The target is a 2OG-Fe(II) oxygenase from Enterobacteriaceae.

Target sequence: MVAHKLISGDKIKIHNDFIEGQESHRILFHFNKNWKEENGGYFMIFSKDEPESLEKIIPPLHGSVQGFEISQNSHHAVSQVYDFERYTVIYSFYRKGNENI

Starting nanobody binder, numbered sequentially: QVQLVESVGGLVQPGDSLRLSCAASGPFFSNQLMAWFRQVPGKEREFVSHINRNGNTNYADSVEGRFTISRDSAKRTVYLQMNTLAPEDTAAYYCAAAFNMDSRRVKPKDYYSWGQGTLVTVSS

Predicted starting complex, target first:
């Protein structure tokens, strides 16, 4: 479990987080009271490592949850944050055979 | 997710002015980098201008000083004021949107949403 914070001006570029034999699934819990549209920090899902391939834009609403598989194709990003502190708790899961709890 | 609709273009004379608008639907406008591109048949889409949420602008060299991009957050609309139009400005003009992920957004591949385009013809 990891607590993650982004502040005004922060963003995360497109990436997939994939490392062979490592994390297989991730769950995000957002804790963002008073978040509003102009604050940004959207979780974005892409079909390719290309900005034009954006398929889903998910606001980091307080109490919302997103789960996804980590793979070579799990392209995602976080849009720039404005005038806000964006909090997310991250749970990482591993396939059996990697001997994690 | 974001839909973009350009205003009707037109047929104008050299030296004329024309203003294009692009209406955006959806909740993301306040976070969008908005851009205009143009395309002459047989060529690739060419960057014209963009404007970020803070109003900071960038222009292609070929239009700087003649074209002005602006945005109206209340109307969720971006504008392109085209002054001193010349025959080389004849093209289909496209509005585009992106989330700002990099410092330079001058390639079509940087944009995830596009309008259908509107034709501007400057008589030769």
């Amino acid at each position: 479990m990891v607590a993650h914070k982004l502040i005004s001006g922060d963003k995360i570029k497109i990436h997939n987080d994939f490392i062979e034999g490592q994390e297989s699934h991730r769950i995000l819990f957002h804790f963002n009271k008073n978040w509003k549209e102009e604050n940004g920090g959207y979780f974005m899902i892409f079909s390719k490592d290309e900005p034009e391939s954006l398929e889903k834009i998910i606001p980091p609403l307080h109490g919302s949850v997103q789960g996804f598989e980590i793979s070579q194709n799990s392209h995602h990003a976080v849009s720039q944050v404005y005038d806000f502190e964006r909090y997310t708790v991250i749970y990482s899961f591993y396939r059996k055979g990697n001997e994690n709890i | 997710q974001v839909q973009l609709v350009e205003s009707v273009g037109g047929l104008v004379q050299p030296g004329d002015s024309l203003r294009l608008s692009c209406a955006a639907s959806g909740p993301f406008f306040s976070n969008q980098l908005m851009a205009w591109f143009r395309q002459v048949p047989g060529k690739e889409r060419e960057f014209v201008s963009h404007i970020n949420r803070n109003g900071n602008t960038n222009y292609a060299d070929s239009v700087e000083g003649r074209f002005t991009i602006s945005r109206d957050s209340a109307k969720r609309t971006v504008y392109l004021q085209m002054n001193t139009l010349a025959p080389e400005d004849t093209a289909a003009y496209y509005c585009a949107a992106a989330f700002n992920m990099d410092s330079r957004r001058v390639k079509p591949k940087d944009y995830y949403s596009w309008g259908q385009g509107t034709l501007v013809t400057v008589s030769s």

All structures and binding outcomes here are computed rather than measured, and may be mistaken.

Problem: The starting design is the first template. A candidate has tyrosine in place of Phe28, a CDR1 residue contacting target Glu37, Tyr42 and Ile57, and isoleucine in place of Met101, a CDR3 residue grazing target Lys11. Where does it stand?

Solution: It is predicted to be ahead, and becomes the template. Tyr28 keeps the same contacts, Ile101 nestles against target Ile14, Met44, Phe46, Ala77 and Ser79, and binder Asn100 gains hydrogen bonds to target Lys11 and Gln80. Filling this largely hydrophobic patch may help, though neither substitution is isolated.

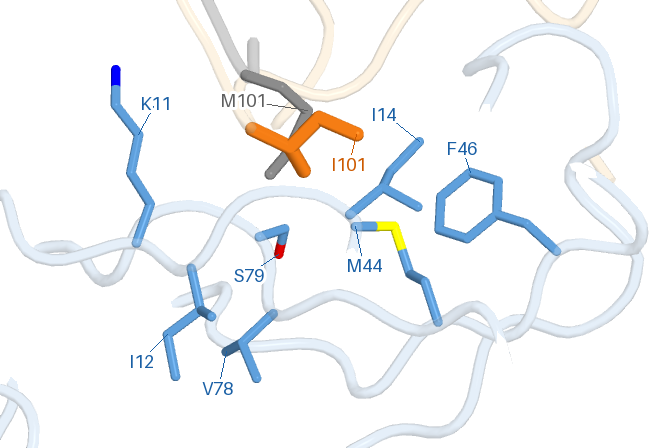
Isoleucine (orange) in place of Met101 (gray), with target residues including Ile14, Met44 and Phe46 in blue. The close-ups each come from a single predicted structure, whose polar contacts are dashed; some don't hold up in repeat predictions, and the text doesn't count them.

Problem: Is arginine in place of Lys107, a CDR3 residue without steady target contact, an upgrade?

Solution: Yes, it is a predicted upgrade, and joins the template. Arg107 forms a salt bridge with target Glu50, probably helped by its longer reach.

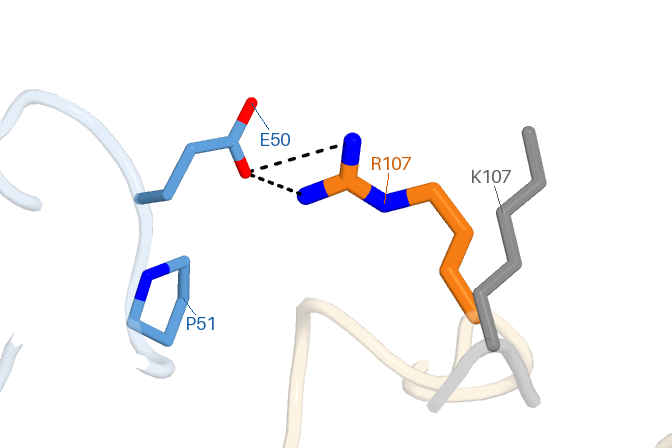
Arginine in place of Lys107, near target Glu50 and Pro51.

Problem: In CDR3, Phe99 lies against target Tyr42, Met44, Leu54, Ile57 and Ser79, and binder Tyr112 against target Leu54. Does tryptophan in place of Phe99, with phenylalanine in place of Tyr112, weaken binding?

Solution: Yes, predicted binding is far weaker, so the template stays. Trp99 keeps the same partners, Phe112 only grazes target Pro51, and binder Ile101 loses a contact with that proline. Crowding or the missing hydroxyl could contribute.

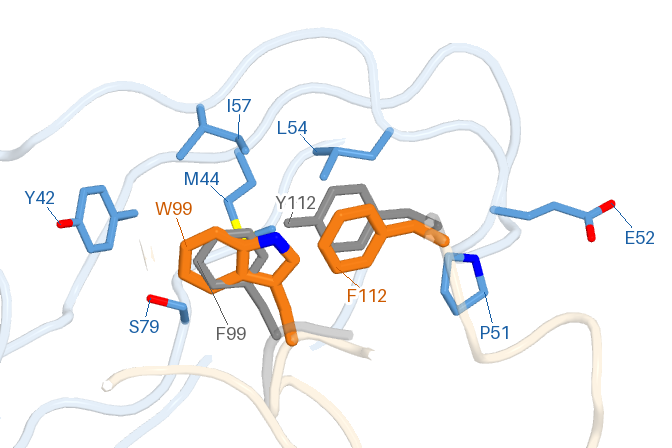
Tryptophan in place of Phe99 and phenylalanine in place of Tyr112, near target Met44 and Leu54.

Problem: Binder Phe99 and Ile101 cover neighboring hydrophobic patches around target Met44. Does leucine in place of Phe99, with tyrosine in place of Ile101, leave binding intact?

Solution: No, modelled binding is greatly impaired. Leu99 loses target Leu54, Tyr101 loses target Pro51 and Ser79, and binder Arg107 loses its salt bridge. The pair probably fits this surface poorly.

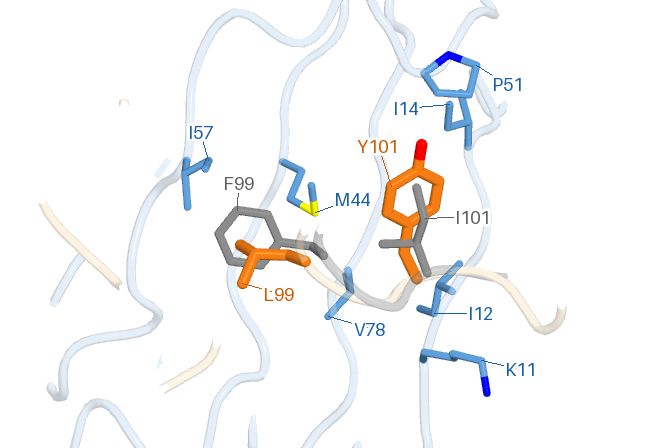
Leucine in place of Phe99 and tyrosine in place of Ile101, near target Ile14 and Met44.

Problem: Ser30 in CDR1 brushes target Glu37 and Glu38, while binder Phe99 covers the patch around target Met44. Does threonine in place of Ser30, with tyrosine in place of Phe99, preserve affinity?

Solution: No, predicted affinity drops sharply. Thr30 stays peripheral, while Tyr99 loses target Tyr42 and Leu54. A hydroxyl may suit this greasy patch badly, though threonine could share the blame.

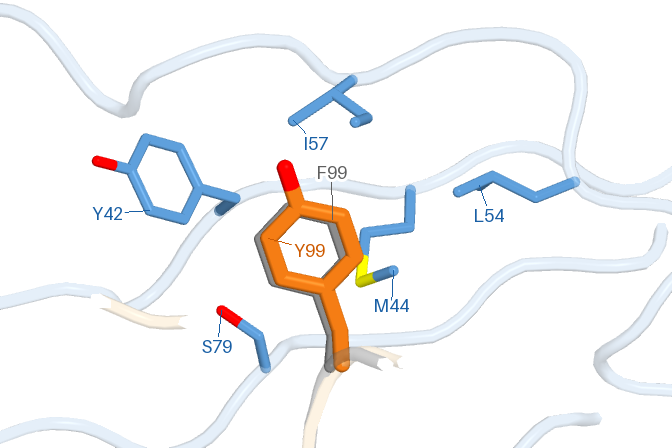
Tyrosine in place of Phe99, near target Tyr42 and Leu54.

Problem: Where does a candidate with histidine in place of Tyr112, which rests on target Leu54, stand against the template?

Solution: Behind it, by prediction. His112 touches target Glu52 as well as Leu54, so lost contacts do not explain the decline.

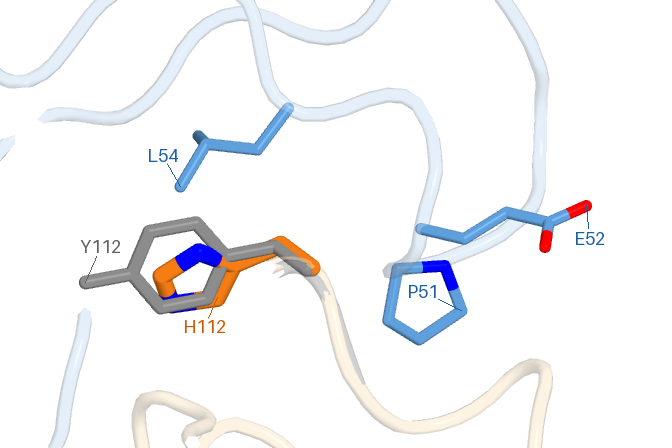
Histidine in place of Tyr112, near target Glu52 and Leu54.

Problem: Is phenylalanine in place of Tyr112, the neighbor of target Leu54, an upgrade on its own?

Solution: No, it is a predicted downgrade. Phe112 meets target Glu52 and Leu54, so tyrosine's hydroxyl may contribute something the contacts miss.

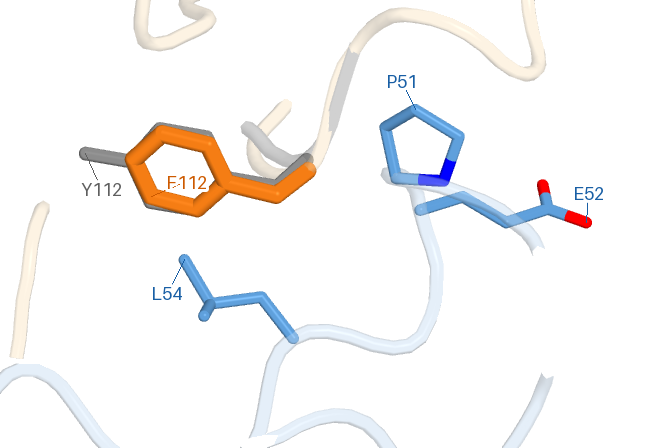
Phenylalanine in place of Tyr112, near target Glu52 and Leu54.

Problem: Binder Tyr28 leans on target Tyr42 and Ile57, and binder Ser30 skims target Glu37 and Glu38. Does methionine in place of Tyr28, with alanine in place of Ser30, make a weaker binder?

Solution: Yes, a far weaker one is predicted. Met28 keeps both partners and makes a backbone hydrogen bond to target Glu37, Ala30 meets target Glu38, and binder Asn31 loses target Tyr42. Losing the aromatic ring may matter, but the substitutions cannot be separated.

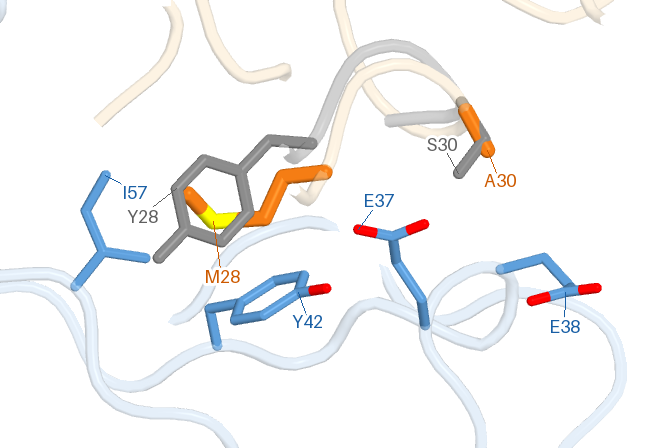
Methionine in place of Tyr28 and alanine in place of Ser30, near target Glu38 and Tyr42.

Problem: Does tryptophan in place of Tyr112, which contacts target Leu54, leave binding intact?

Solution: Yes, computed binding is essentially untouched, and the template keeps tyrosine. Trp112 reaches target Leu54 and Ile57. A large ring bearing a polar group may be what counts, since histidine is smaller and phenylalanine nonpolar.

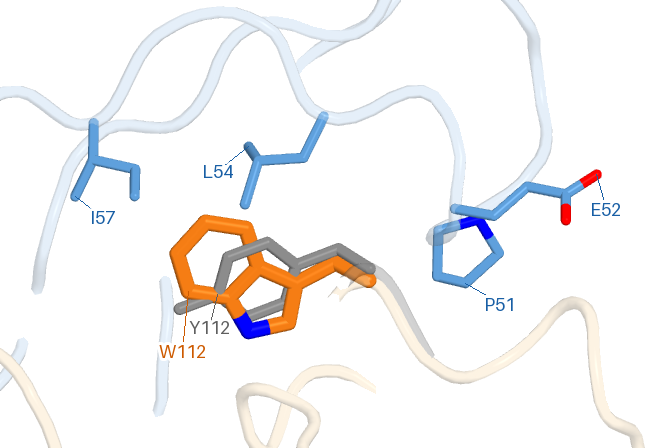
Tryptophan in place of Tyr112, near target Leu54 and Ile57.

Problem: Does leucine in place of Arg107, the salt-bridge partner of target Glu50, leave affinity intact?

Solution: No, expected affinity drops. Leu107 finds no lasting contact. Binder Lys109 pairs with target Glu50 instead, apparently without making up the loss.

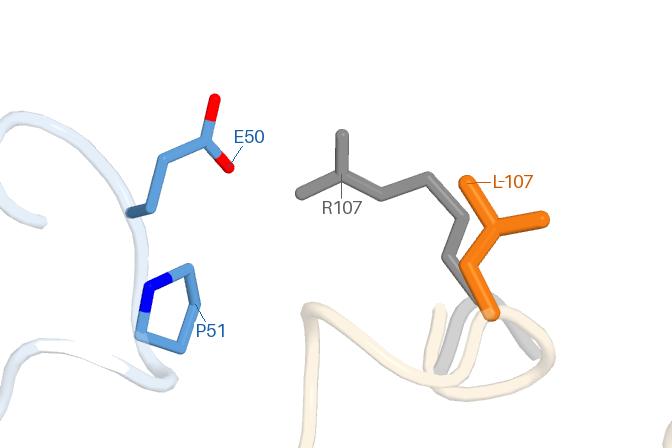
Leucine in place of Arg107, near target Glu50 and Pro51.

Problem: Where does a candidate stand with arginine in place of Tyr28, which sits against target Tyr42 and Ile57?

Solution: It is predicted to fall far behind the template. No reliable bound arrangement emerges, so its contacts are unknown. A flexible, charged side chain plausibly suits this hydrophobic surface poorly.

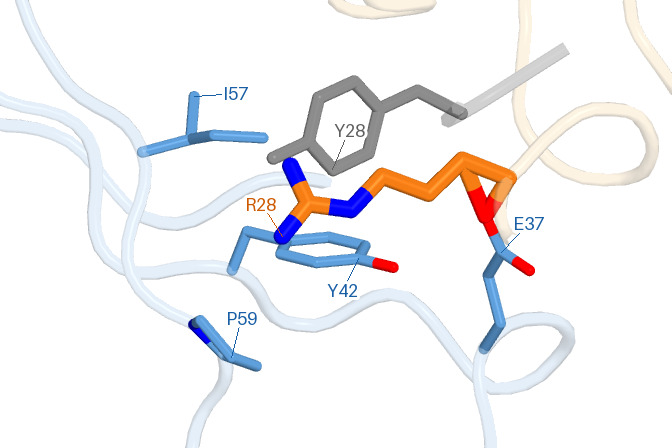
Arginine in place of Tyr28, near target Tyr42 and Ile57.

Problem: Binder Tyr28 and Phe99 both touch target Tyr42 and Ile57. Is tryptophan in place of Tyr28, with serine in place of Phe99, an upgrade?

Solution: No, it is a large predicted downgrade, and the binder cannot be placed with confidence. Small, polar serine probably leaves hydrophobic surface uncovered, though tryptophan's bulk could also hurt.

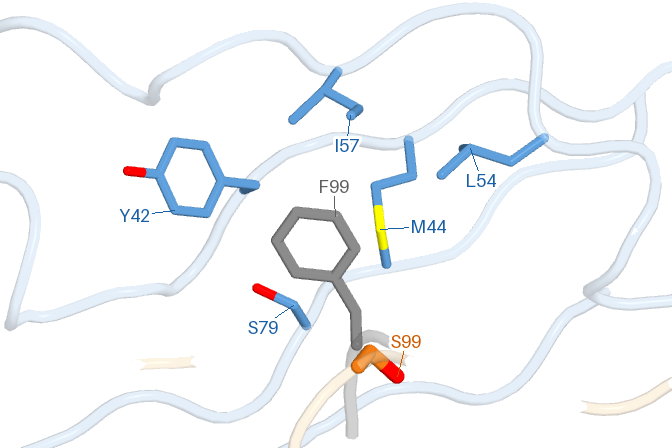
Serine in place of Phe99, overlaid on the template's pose near target Tyr42 and Met44.

Problem: Binder Ile101 contacts target Ile14, Met44, Phe46, Pro51, Ala77 and Ser79. Does leucine in place of Ile101 weaken binding?

Solution: Yes, modelled binding is weaker. Leu101 loses target Phe46, Pro51 and Ser79, and binder Asn100 loses its backbone hydrogen bond with target Gln80. Isoleucine's branching near the backbone likely fits better and steadies the loop.

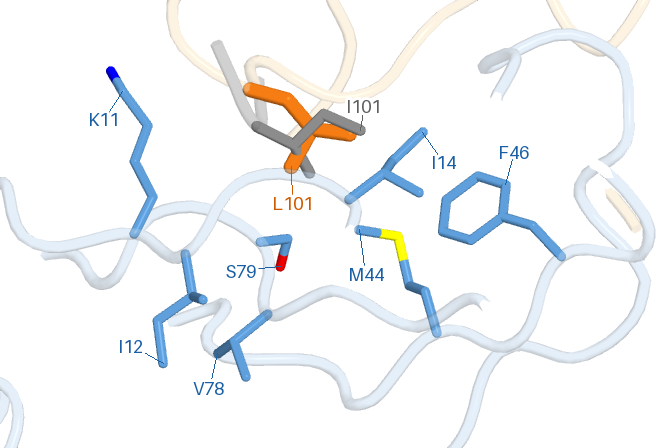
Leucine in place of Ile101, near target Ile14, Met44 and Phe46.

Problem: Does isoleucine in place of Leu33, a CDR1 residue with no stable target contact, leave binding intact?

Solution: Yes, and predicted binding improves, so this candidate becomes the template. Ile33 also lacks steady contact, and binder Asn31 loses a hydrogen bond to the backbone of target Gly40. The contacts do not explain the gain.

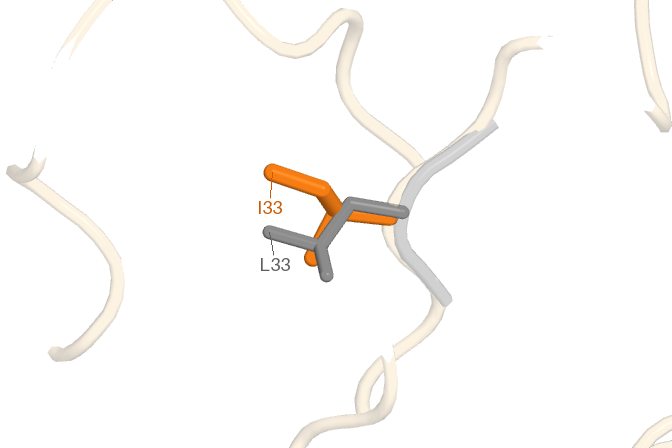
Isoleucine in place of Leu33, with no target residue close enough to draw.

Problem: Binder Phe99 covers the patch including target Leu54, and Asp102 in CDR3 grazes target Lys11 and Lys13. Does leucine in place of Phe99, with glutamate in place of Asp102, preserve affinity?

Solution: No, computed affinity drops steeply. Glu102 rests against target Lys13 and binder Arg53 gains a salt bridge with target Asp83, but Leu99 loses target Leu54. Poorer hydrophobic coverage may be part of the cause.

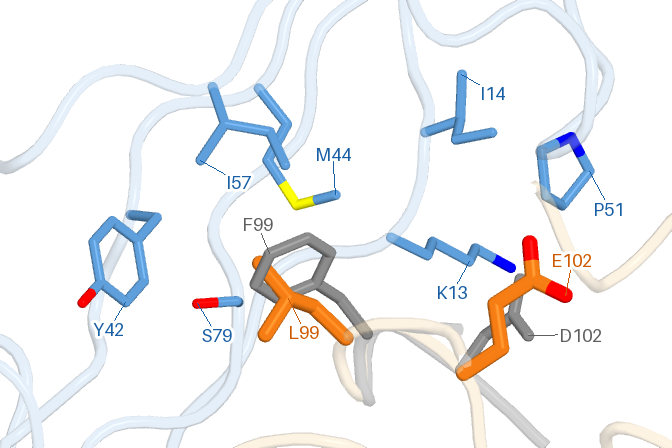
Leucine in place of Phe99 and glutamate in place of Asp102, near target Lys13 and Met44.

Problem: Asn31 in CDR1 hydrogen-bonds to the backbone of target Glu37 and touches target Tyr42. Where does lysine in place of Asn31 leave the candidate?

Solution: Far behind the template in predicted binding, with no trustworthy pose. Despite the acidic target residues nearby, lysine is probably too long to reproduce the short amide's hydrogen bond.

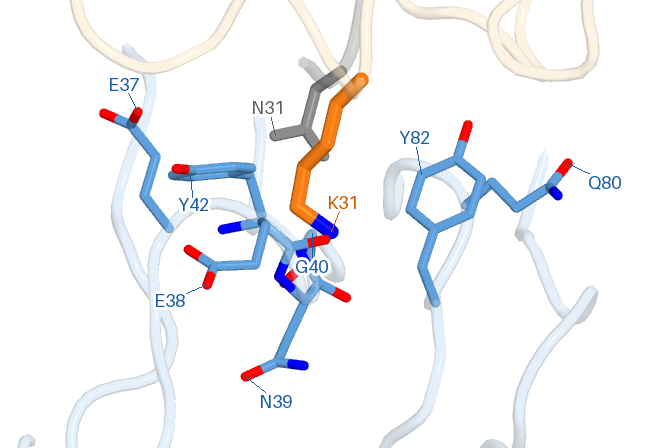
Lysine in place of Asn31, overlaid on the template's pose near target Glu37 and Tyr42.

Problem: Is lysine in place of Arg107, which pairs with target Glu50, an upgrade on the current template?

Solution: No, it is a modelled downgrade. Lys107 makes no steady contact, suggesting that the salt bridge needs arginine's reach and broad tip as well as its charge.

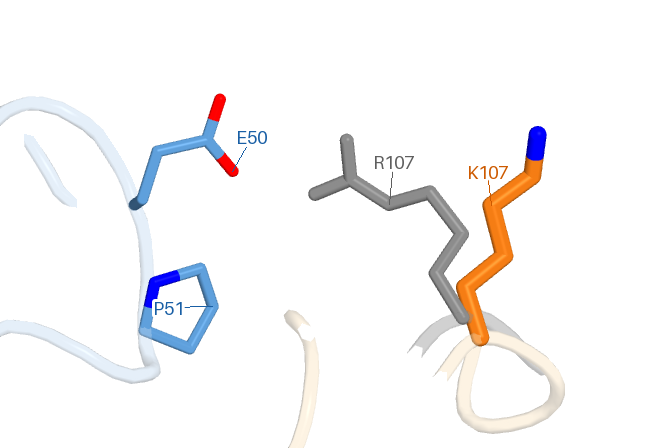
Lysine in place of Arg107, near target Glu50 and Pro51.

Problem: Binder Phe99 touches target Tyr42, Met44, Leu54, Ile57 and Ser79. Does leucine in place of Phe99, by itself, weaken binding?

Solution: Yes, predicted binding is weaker. Leu99 misses target Leu54, and binder Asn100 loses its hydrogen bond to target Lys11. Leucine seems too small to span the patch.

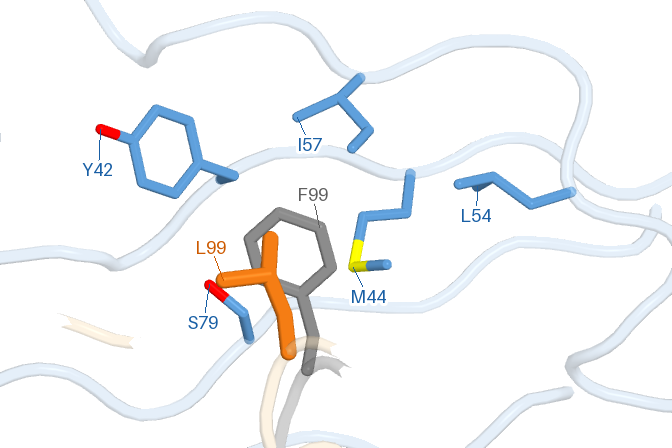
Leucine in place of Phe99, near target Met44, Leu54 and Ile57.

The best design carries Tyr28, Ile33, Ile101 and Arg107. It has a confidently modelled interface and is predicted to bind far better than the start.

Final sequence: QVQLVESVGGLVQPGDSLRLSCAASGPYFSNQIMAWFRQVPGKEREFVSHINRNGNTNYADSVEGRFTISRDSAKRTVYLQMNTLAPEDTAAYYCAAAFNIDSRRVRPKDYYSWGQGTLVTVSS

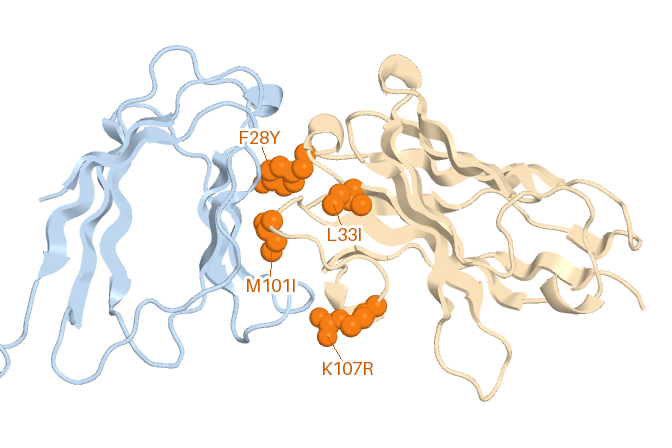
The final complex, with the target pale blue, the binder pale orange and substituted side chains as orange spheres.

The predictions favor closely fitted hydrophobic side chains in CDR3: phenylalanine at 99 across target Tyr42, Met44, Leu54 and Ile57, and isoleucine at 101 against target Ile14, Met44 and Ala77. Beside them, they favor tyrosine or tryptophan at binder position 112 and probably an aromatic ring at 28, though tyrosine's advantage over phenylalanine there is never isolated. Isoleucine at 33 helps for reasons unknown.

Polar contacts complete the modelled interface. Binder Arg107 pairs with target Glu50, binder Asn31 and Arg53 hydrogen-bond to the target backbone at Glu37 and Glu38, and binder Asn100 bonds to target Lys11 and Gln80.

In the binder, the predictions argue against arginine at 28, lysine at 31, leucine at 99 or 101, lysine or leucine at 107, and histidine or phenylalanine at 112. Every candidate that replaces Phe99 fares worse, although only leucine is tested alone.